The chemical problem at this site is how to cover a mixed surface. The target, a histidine phosphatase family protein from Ferrimonas, offers a strand edge with free backbone hydrogen-bonding groups, flanked by helices in which hydrophobic side chains sit among arginines and glutamates. A binder has to bury the greasy parts without stranding the charges.

Target sequence: MELILLRHAKSSWASPVDGDWQRELSPRGRRALPKLVAQLGHWLQELDLIVSSDACRARLTAEAVSQAYPSAQLLVLPELYGASAEELYAQLERFLGRGGTQVWVGHNPAMEQLLGRWLTTELNKFPTAAMARLKLDAEGRLQGPIALWTPKWGESKLT

Starting design, a 63-residue minibinder: MENYSKEEFLRKMERGEIPVERVEITGFAYYAKAVPSFDGTRTVFDLMPAETFERYLAERRAQ

Folding the sequences together gives this model.
Amino acid sequence: MELILLRHAKSSWASPVDGDWQRELSPRGRRALPKLVAQLGHWLQELDLIVSSDACRARLTAEAVSQAYPSAQLLVLPELYGASAEELYAQLERFLGRGGTQVWVGHNPAMEQLLGRWLTTELNKFPTAAMARLKLDAEGRLQGPIALWTPKWGESKLT
Amino acid sequence: MENYSKEEFLRKMERGEIPVERVEITGFAYYAKAVPSFDGTRTVFDLMPAETFERYLAERRAQ
């Protein structure tokens, strides 16, 4: 299967409504959305599933992906907001058997720490709107190099 | 915006204030609530793991 880990686009602190999880995207965050969608077009022919936390910044990021891939199912898991890397993996593990191509939209530090599960080197940083592409087997084992993309620096590969 | 926090979702489920459907995904049970996408063009499903709700109810009864 192919897994895309996507850290939500940059959010704004300008006007929180009911607290952190309702913060909207910043102007920079909104400008990153077409860039990450374009990069997904280079990586993927089709997308089967999008899973997101319920935070507004994550849902807004996930819905931009959904608009580009209208055949993909969009699921929201409130368990992903504030999840540890282990809690995030526990949810992800339930969906490995579904296979296909999946985009998961979530938060640091869990996203960055989860990537450490497969990396042999330390990740320098996993900024907002960053994406990591992994090929996994049914047991969640990495099947090749990880591709990393950020809005600022573009694509690189990790081993 | 029609999105709720996890705590609000659990409370609304407990009080019967929102319709949910029990579904299974890859052998795991969830309660699914249908919500509109932010642009209103699609139906999105908010999923609460069934064991999370069961744990919530158990903790509420212990108080």

Nothing here comes from the bench: every structure and every effect on binding is a computed prediction. All swaps are in the binder, and each candidate is built on and compared with the reference, meaning the best design so far.

## Candidate 1: E51M

Binder E51, in the second helix, forms a salt bridge with target R94. Predicted affinity for E51M falls below the reference. Methionine finds no lasting partner, and the bridge from binder K6 to target E79 also disappears. Losing the charge pairing is a plausible cause.

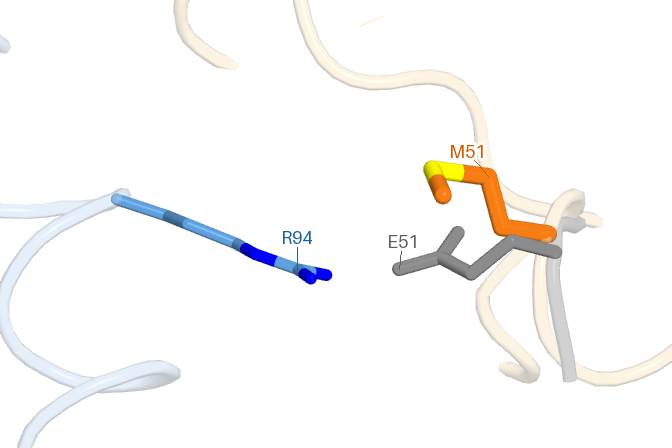
E51M beside target R94, with the old side chain gray, the new one orange and target residues blue. Dashes in these pictures mark polar contacts in a single prediction; the text follows the consensus of the predictions, so the two can differ.

## Candidate 2: Y30N/R42S

Y30, on the second strand, rests against target L77 and F95. Loop residue R42 touches target P70 and hydrogen-bonds to S66 and the backbone of S66, P70 and A72. Against the target, Y30N/R42S is a large predicted regression. No reliable binding arrangement emerges. Both side chains shrink, probably giving up hydrophobic cover and polar reach, but their shares cannot be separated.

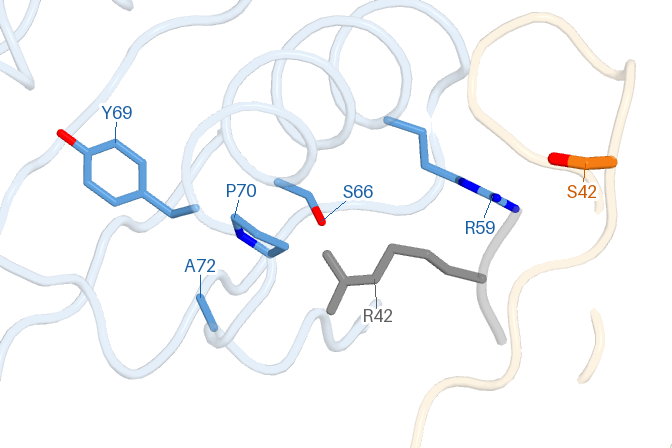
R42S laid onto the earlier design's pose, with target R59, S66, Y69, P70 and A72.

## Candidate 3: F28M

F28, also on the second strand, lies against target R94. The calculations indicate that F28M disfavors complex formation. The binder cannot be placed with confidence. A flat ring may suit the arginine better than a flexible chain does.

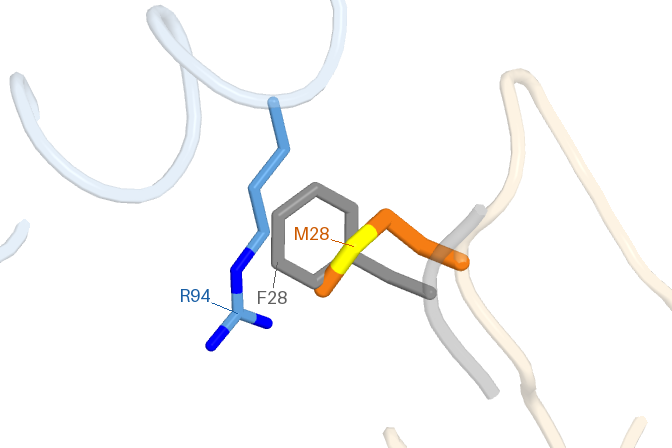
F28M with target R94.

## Candidate 4: F28E

This swap puts an acid in place of the same ring next to target R94. F28E seems to hurt predicted binding. Again the pose is uncertain, so no salt bridge can be claimed. With both replacements failing, the aromatic shape probably matters, either for the contact or for the binder's own sheet.

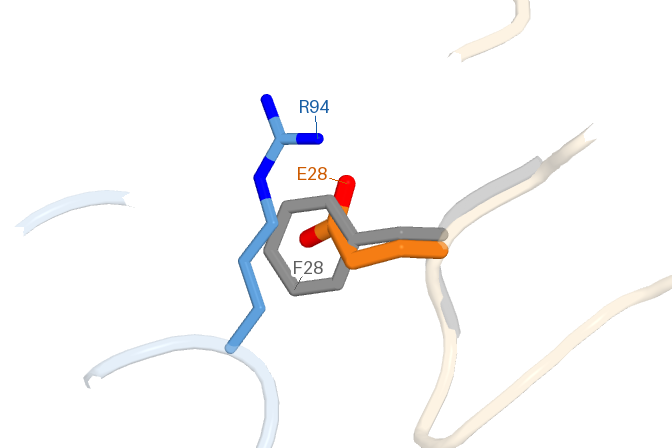
F28E with target R94.

## Candidate 5: R42L/F45Y

R42 hydrogen-bonds around target S66, P70 and A72, while F45, on the third strand, pairs its backbone with target V76. Following R42L/F45Y, modelled binding is reduced. There is no dependable pose to inspect. Leucine cannot make arginine's side-chain hydrogen bonds, though the added tyrosine hydroxyl could also be responsible.

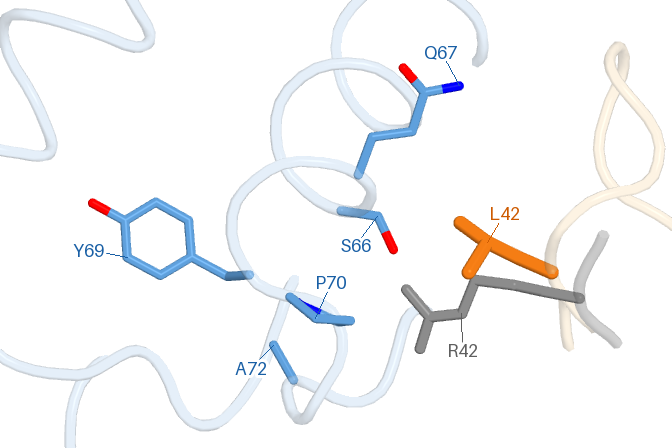
R42L with target S66, Q67, Y69, P70 and A72.

## Candidate 6: K6Y/D46Y

K6, in the first helix, touches target P78 and forms a salt bridge with E79. D46, on the third strand, touches target V76. The K6Y/D46Y interaction is predicted to gain strength, and this becomes the reference.

Y6 lies against target P78 and E79. Y46 spans target R59, V76 and P78 and hydrogen-bonds to R59, while binder M1 leaves target C56. Tyrosine plausibly suits position 46 by covering nonpolar surface while offering arginine a polar partner, but neither swap is tested alone.

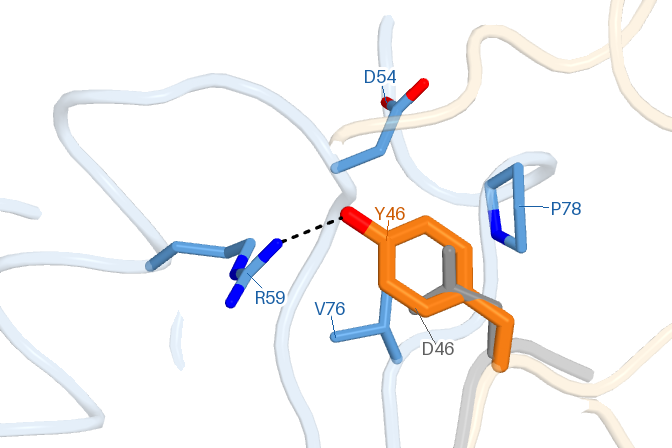
D46Y with target D54, R59, V76 and P78.

## Candidate 7: E14D

E14, in the first helix, has no persistent contact with the target. Predicted affinity improves with E14D, which is carried forward. The shorter acid makes no steady contact either, so the interface does not explain the gain.

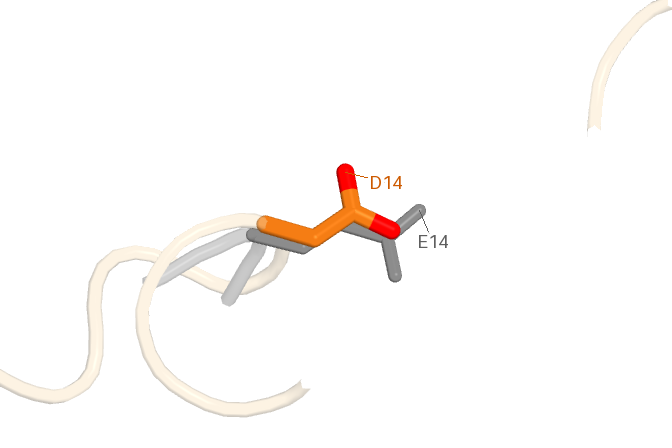
E14D, with no target residue close enough to draw.

## Candidate 8: L47Y

L47, on the third strand, nestles against target L75 and L77 and pairs its backbone with V76. L47Y is computed to be a major step back. Tyrosine keeps the backbone pairing and L75 but loses L77. Binder Y30 also leaves target F95, and contacts near the binder's N-terminus rearrange. The ring is probably too bulky for this hydrophobic spot.

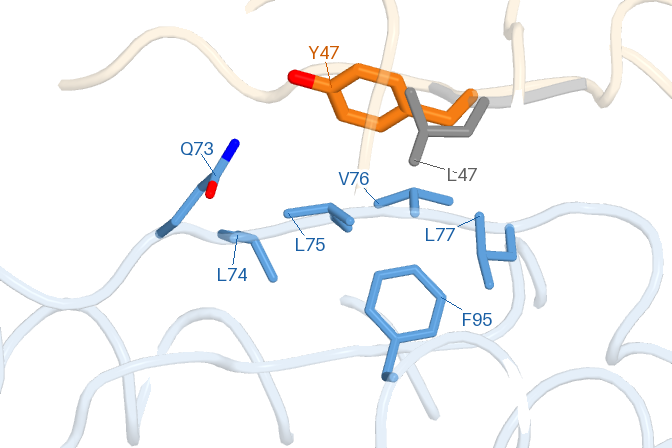
L47Y with target Q73, L74, L75, V76, L77 and F95.

## Candidate 9: V35I/Y46L

V35, on the second strand, only grazes target R59. Y46 hydrogen-bonds to that arginine and covers R59, V76 and P78. By calculation, V35I/Y46L makes complex formation less favorable. I35 remains marginal, and L46 keeps V76 and P78 but loses R59, which gains a hydrogen bond from binder N3. This suggests that tyrosine's polar tip is useful, although V35I may contribute.

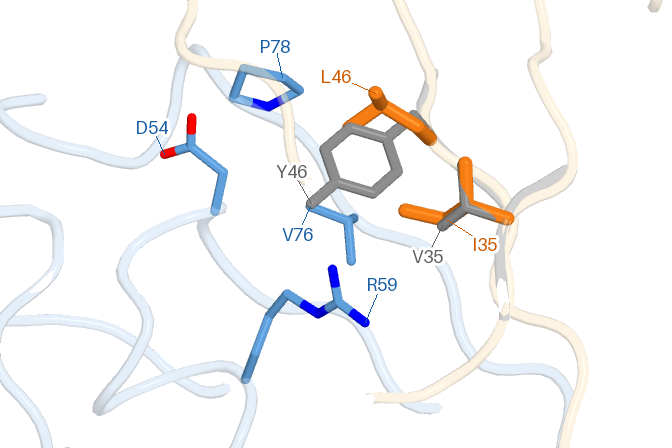
Y46L and V35I with target D54, R59, V76 and P78.

## Candidate 10: S5F

S5, in the N-terminal loop, sits against target W21. S5F appears to hurt predicted binding badly. Phenylalanine goes to target P78 instead, and binder Y4 takes over at W21. Binder N3 loses target W21 and D54, and binder E2 loses target R59. The large ring apparently pushes the loop out of place.

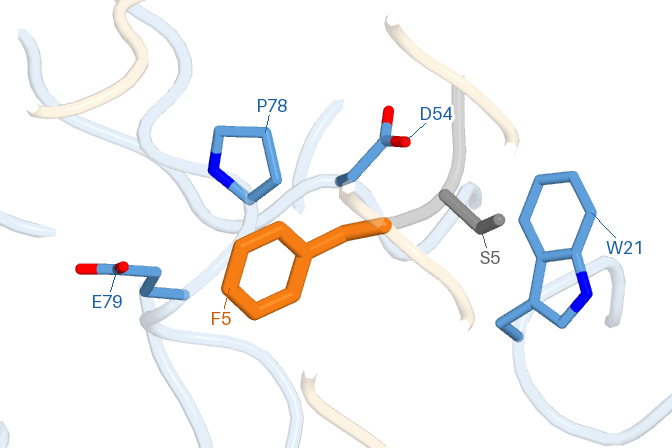
S5F with target W21, D54, P78 and E79.

## Candidate 11: D39K

D39, in the loop between the second and third strands, hydrogen-bonds to target Q67, with the acidic target E63 nearby. After D39K, modelled binding drops sharply. Lysine brushes Q67 and makes a backbone hydrogen bond to E63, but no salt bridge. Binder P36 and S37 lose their holds on target R59 and E63, so the short aspartate may help set the loop's shape.

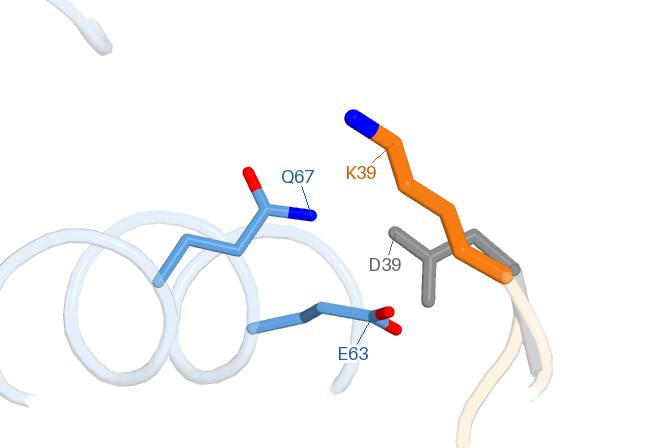
D39K with target E63 and Q67.

## Candidate 12: Y6A

Y6 leans on target P78 and E79. The Y6A variant is predicted to bind more strongly and becomes the reference. Alanine still touches P78, while binder M48 and T52 now settle against target E79. Removing bulk may let those neighbors close in. It also hints that D46Y drove the earlier paired gain.

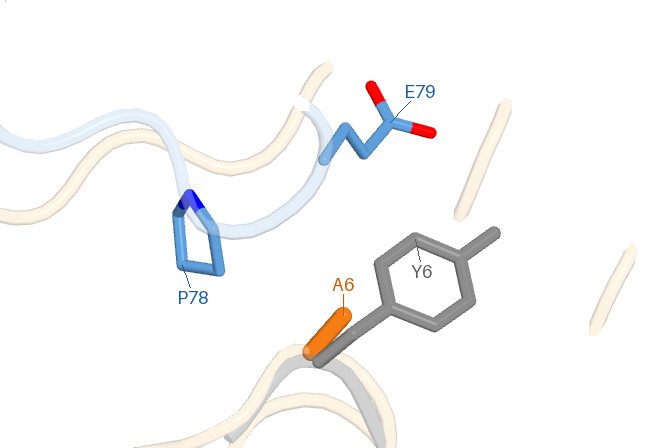
Y6A with target P78 and E79.

## Candidate 13: F38Q

Loop residue F38 fits among target C56, R59, L60 and E63, and its backbone hydrogen-bonds to E63. Predicted affinity is greatly diminished with F38Q. Only the backbone bond survives, and binder P36 and Y46 lose contacts with target R59. The ring likely anchors the loop by covering nonpolar parts of this helix, which a polar amide does poorly.

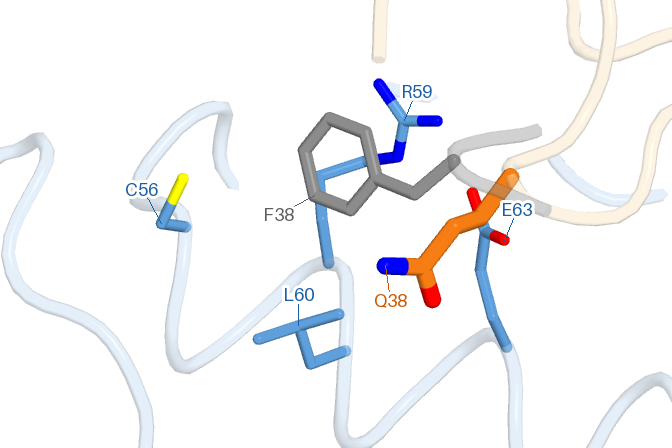
F38Q with target C56, R59, L60 and E63.

## Candidate 14: N3Y

N3, in the N-terminal loop, touches target W21 and hydrogen-bonds to the backbone of D54. N3Y is a predicted regression from the reference. Tyrosine keeps W21 and adds contact and a hydrogen bond with target Q22, but gives up D54. The compact amide's backbone bond seems worth more than the added surface.

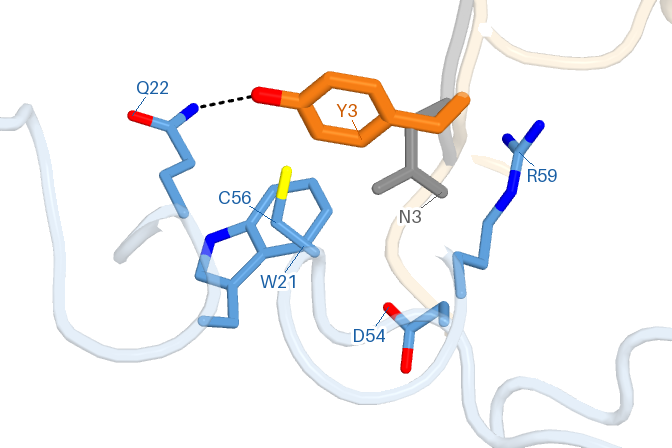
N3Y with target W21, Q22, D54, C56 and R59.

## Candidate 15: V44K

V44, on the third strand, rests on target L74 and V76. The calculations strongly disfavor the V44K complex. Lysine keeps L74 and forms a salt bridge with target E63, but loses V76 and brings its charge close to target R59. Binder E2, N3 and P36 each lose a hydrogen bond. Repulsion and poorer hydrophobic fit probably outweigh the new bridge.

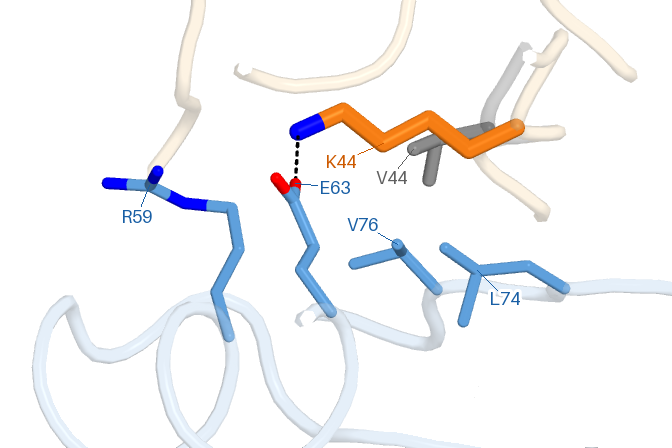
V44K with target R59, E63, L74 and V76.

## Candidate 16: R42E

In the current reference, R42 lies against target P70. R42E looks very damaging to predicted binding. The binder adopts a different pose, where E42 forms a salt bridge with target K35 and touches W149 and P151. Those contacts belong to a displaced binder, and this lone swap suggests that arginine helps hold the original placement.

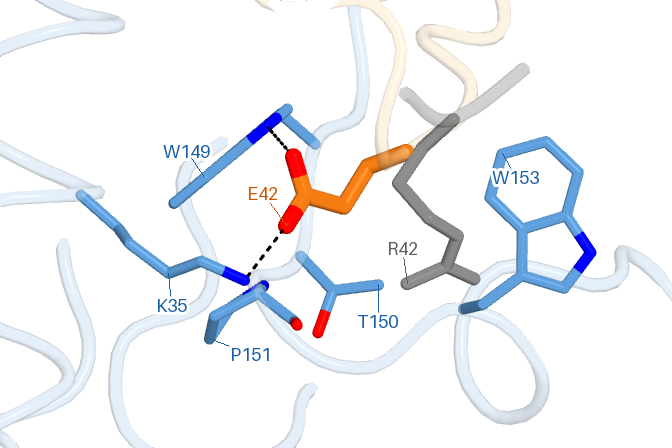
R42E with the old binder laid onto the new pose, beside target K35, W149, T150, P151 and W153.

## Candidate 17: P49Y

P49, on the third strand, touches target E79. Following P49Y, modelled binding is essentially unaltered, and the reference stays. Y49 contacts target R94 and makes a backbone hydrogen bond to E79. Binder Y30 gains a hydrogen bond to R94, while E51 loses its bridge there and Y46 loosens against target R59. The changes seem to cancel, so the E51 bridge may be dispensable when R94 has other partners.

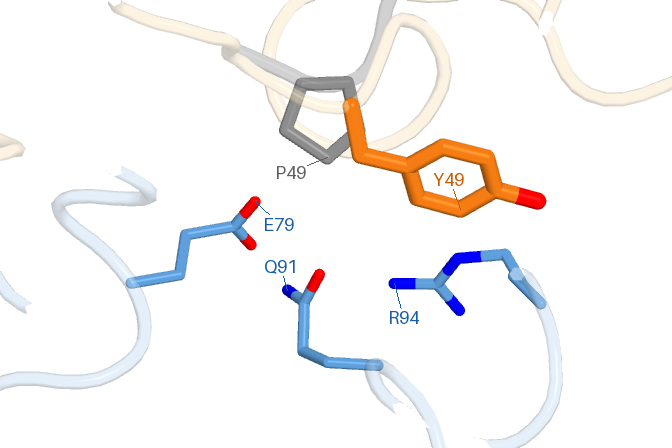
P49Y with target E79, Q91 and R94.

## Candidate 18: S5N/A32T

S5 touches target W21, while A32, on the second strand, has no regular target partner. The S5N/A32T interaction keeps about the same predicted strength and is not carried forward. N5 preserves the W21 contact and T32 stays unengaged, though binder Y46 again loosens against target R59. A modest polar residue apparently fits position 5 where phenylalanine does not.

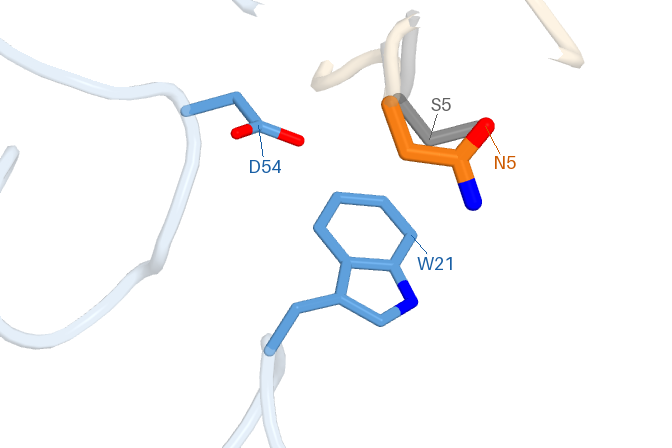
S5N with target W21 and D54.

## Candidate 19: R42H/L47M

R42 touches target P70, and L47 contacts target L75 and L77 while pairing with the V76 backbone. Predicted affinity declines with R42H/L47M. Histidine trades P70 for contact and a hydrogen bond with target S66, while methionine keeps all of leucine's partners. Position 42 is the likelier cause, since every candidate replacing this arginine fares worse, but the pair leaves that unproven.

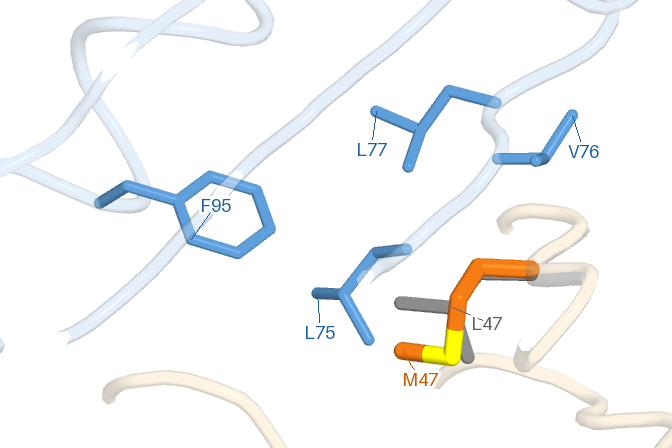
L47M with target L75, V76, L77 and F95.

## What the predictions favor

The best design overall is candidate 12, which carries K6A/E14D/D46Y relative to the start. Its predicted binding is far better than the starting design's, and its interface is modelled with confidence.

Final sequence: MENYSAEEFLRKMDRGEIPVERVEITGFAYYAKAVPSFDGTRTVFYLMPAETFERYLAERRAQ

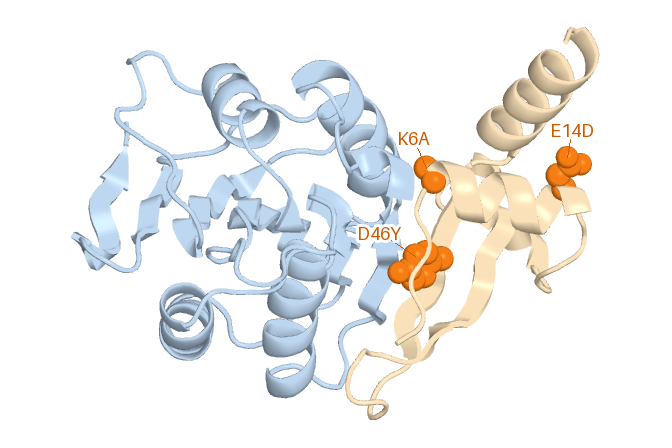
The final complex, with the target pale blue, the binder pale orange and side chains that differ from the start as orange spheres.

The predictions favor a binder strand paired with the target's strand edge, through the backbones of binder F45 and L47 against target L74 and V76. Along it, they prefer a compact hydrophobe at 44, leucine at 47 for target L75 and L77, and probably tyrosine at 46 to span target R59, V76 and P78.

On either side, aromatic rings appear to anchor the binder: F38 against the helix bearing target R59 and L60, F28 against target R94 and, less certainly, Y30 against target F95. The favored polar residues are N3 for the target D54 backbone, D39 for target Q67, R42 near target P70 and E51 for target R94. Small side chains suit positions 5 and 6, and aspartate at 14 helps for no visible reason.

The predictions argue against large rings at binder positions 3, 5 and 47, a polar replacement for F38, lysine at 39 or 44, and an acid at 28 or 42. A new salt bridge or hydrogen bond tends not to pay here when it costs the fit of the surrounding residues.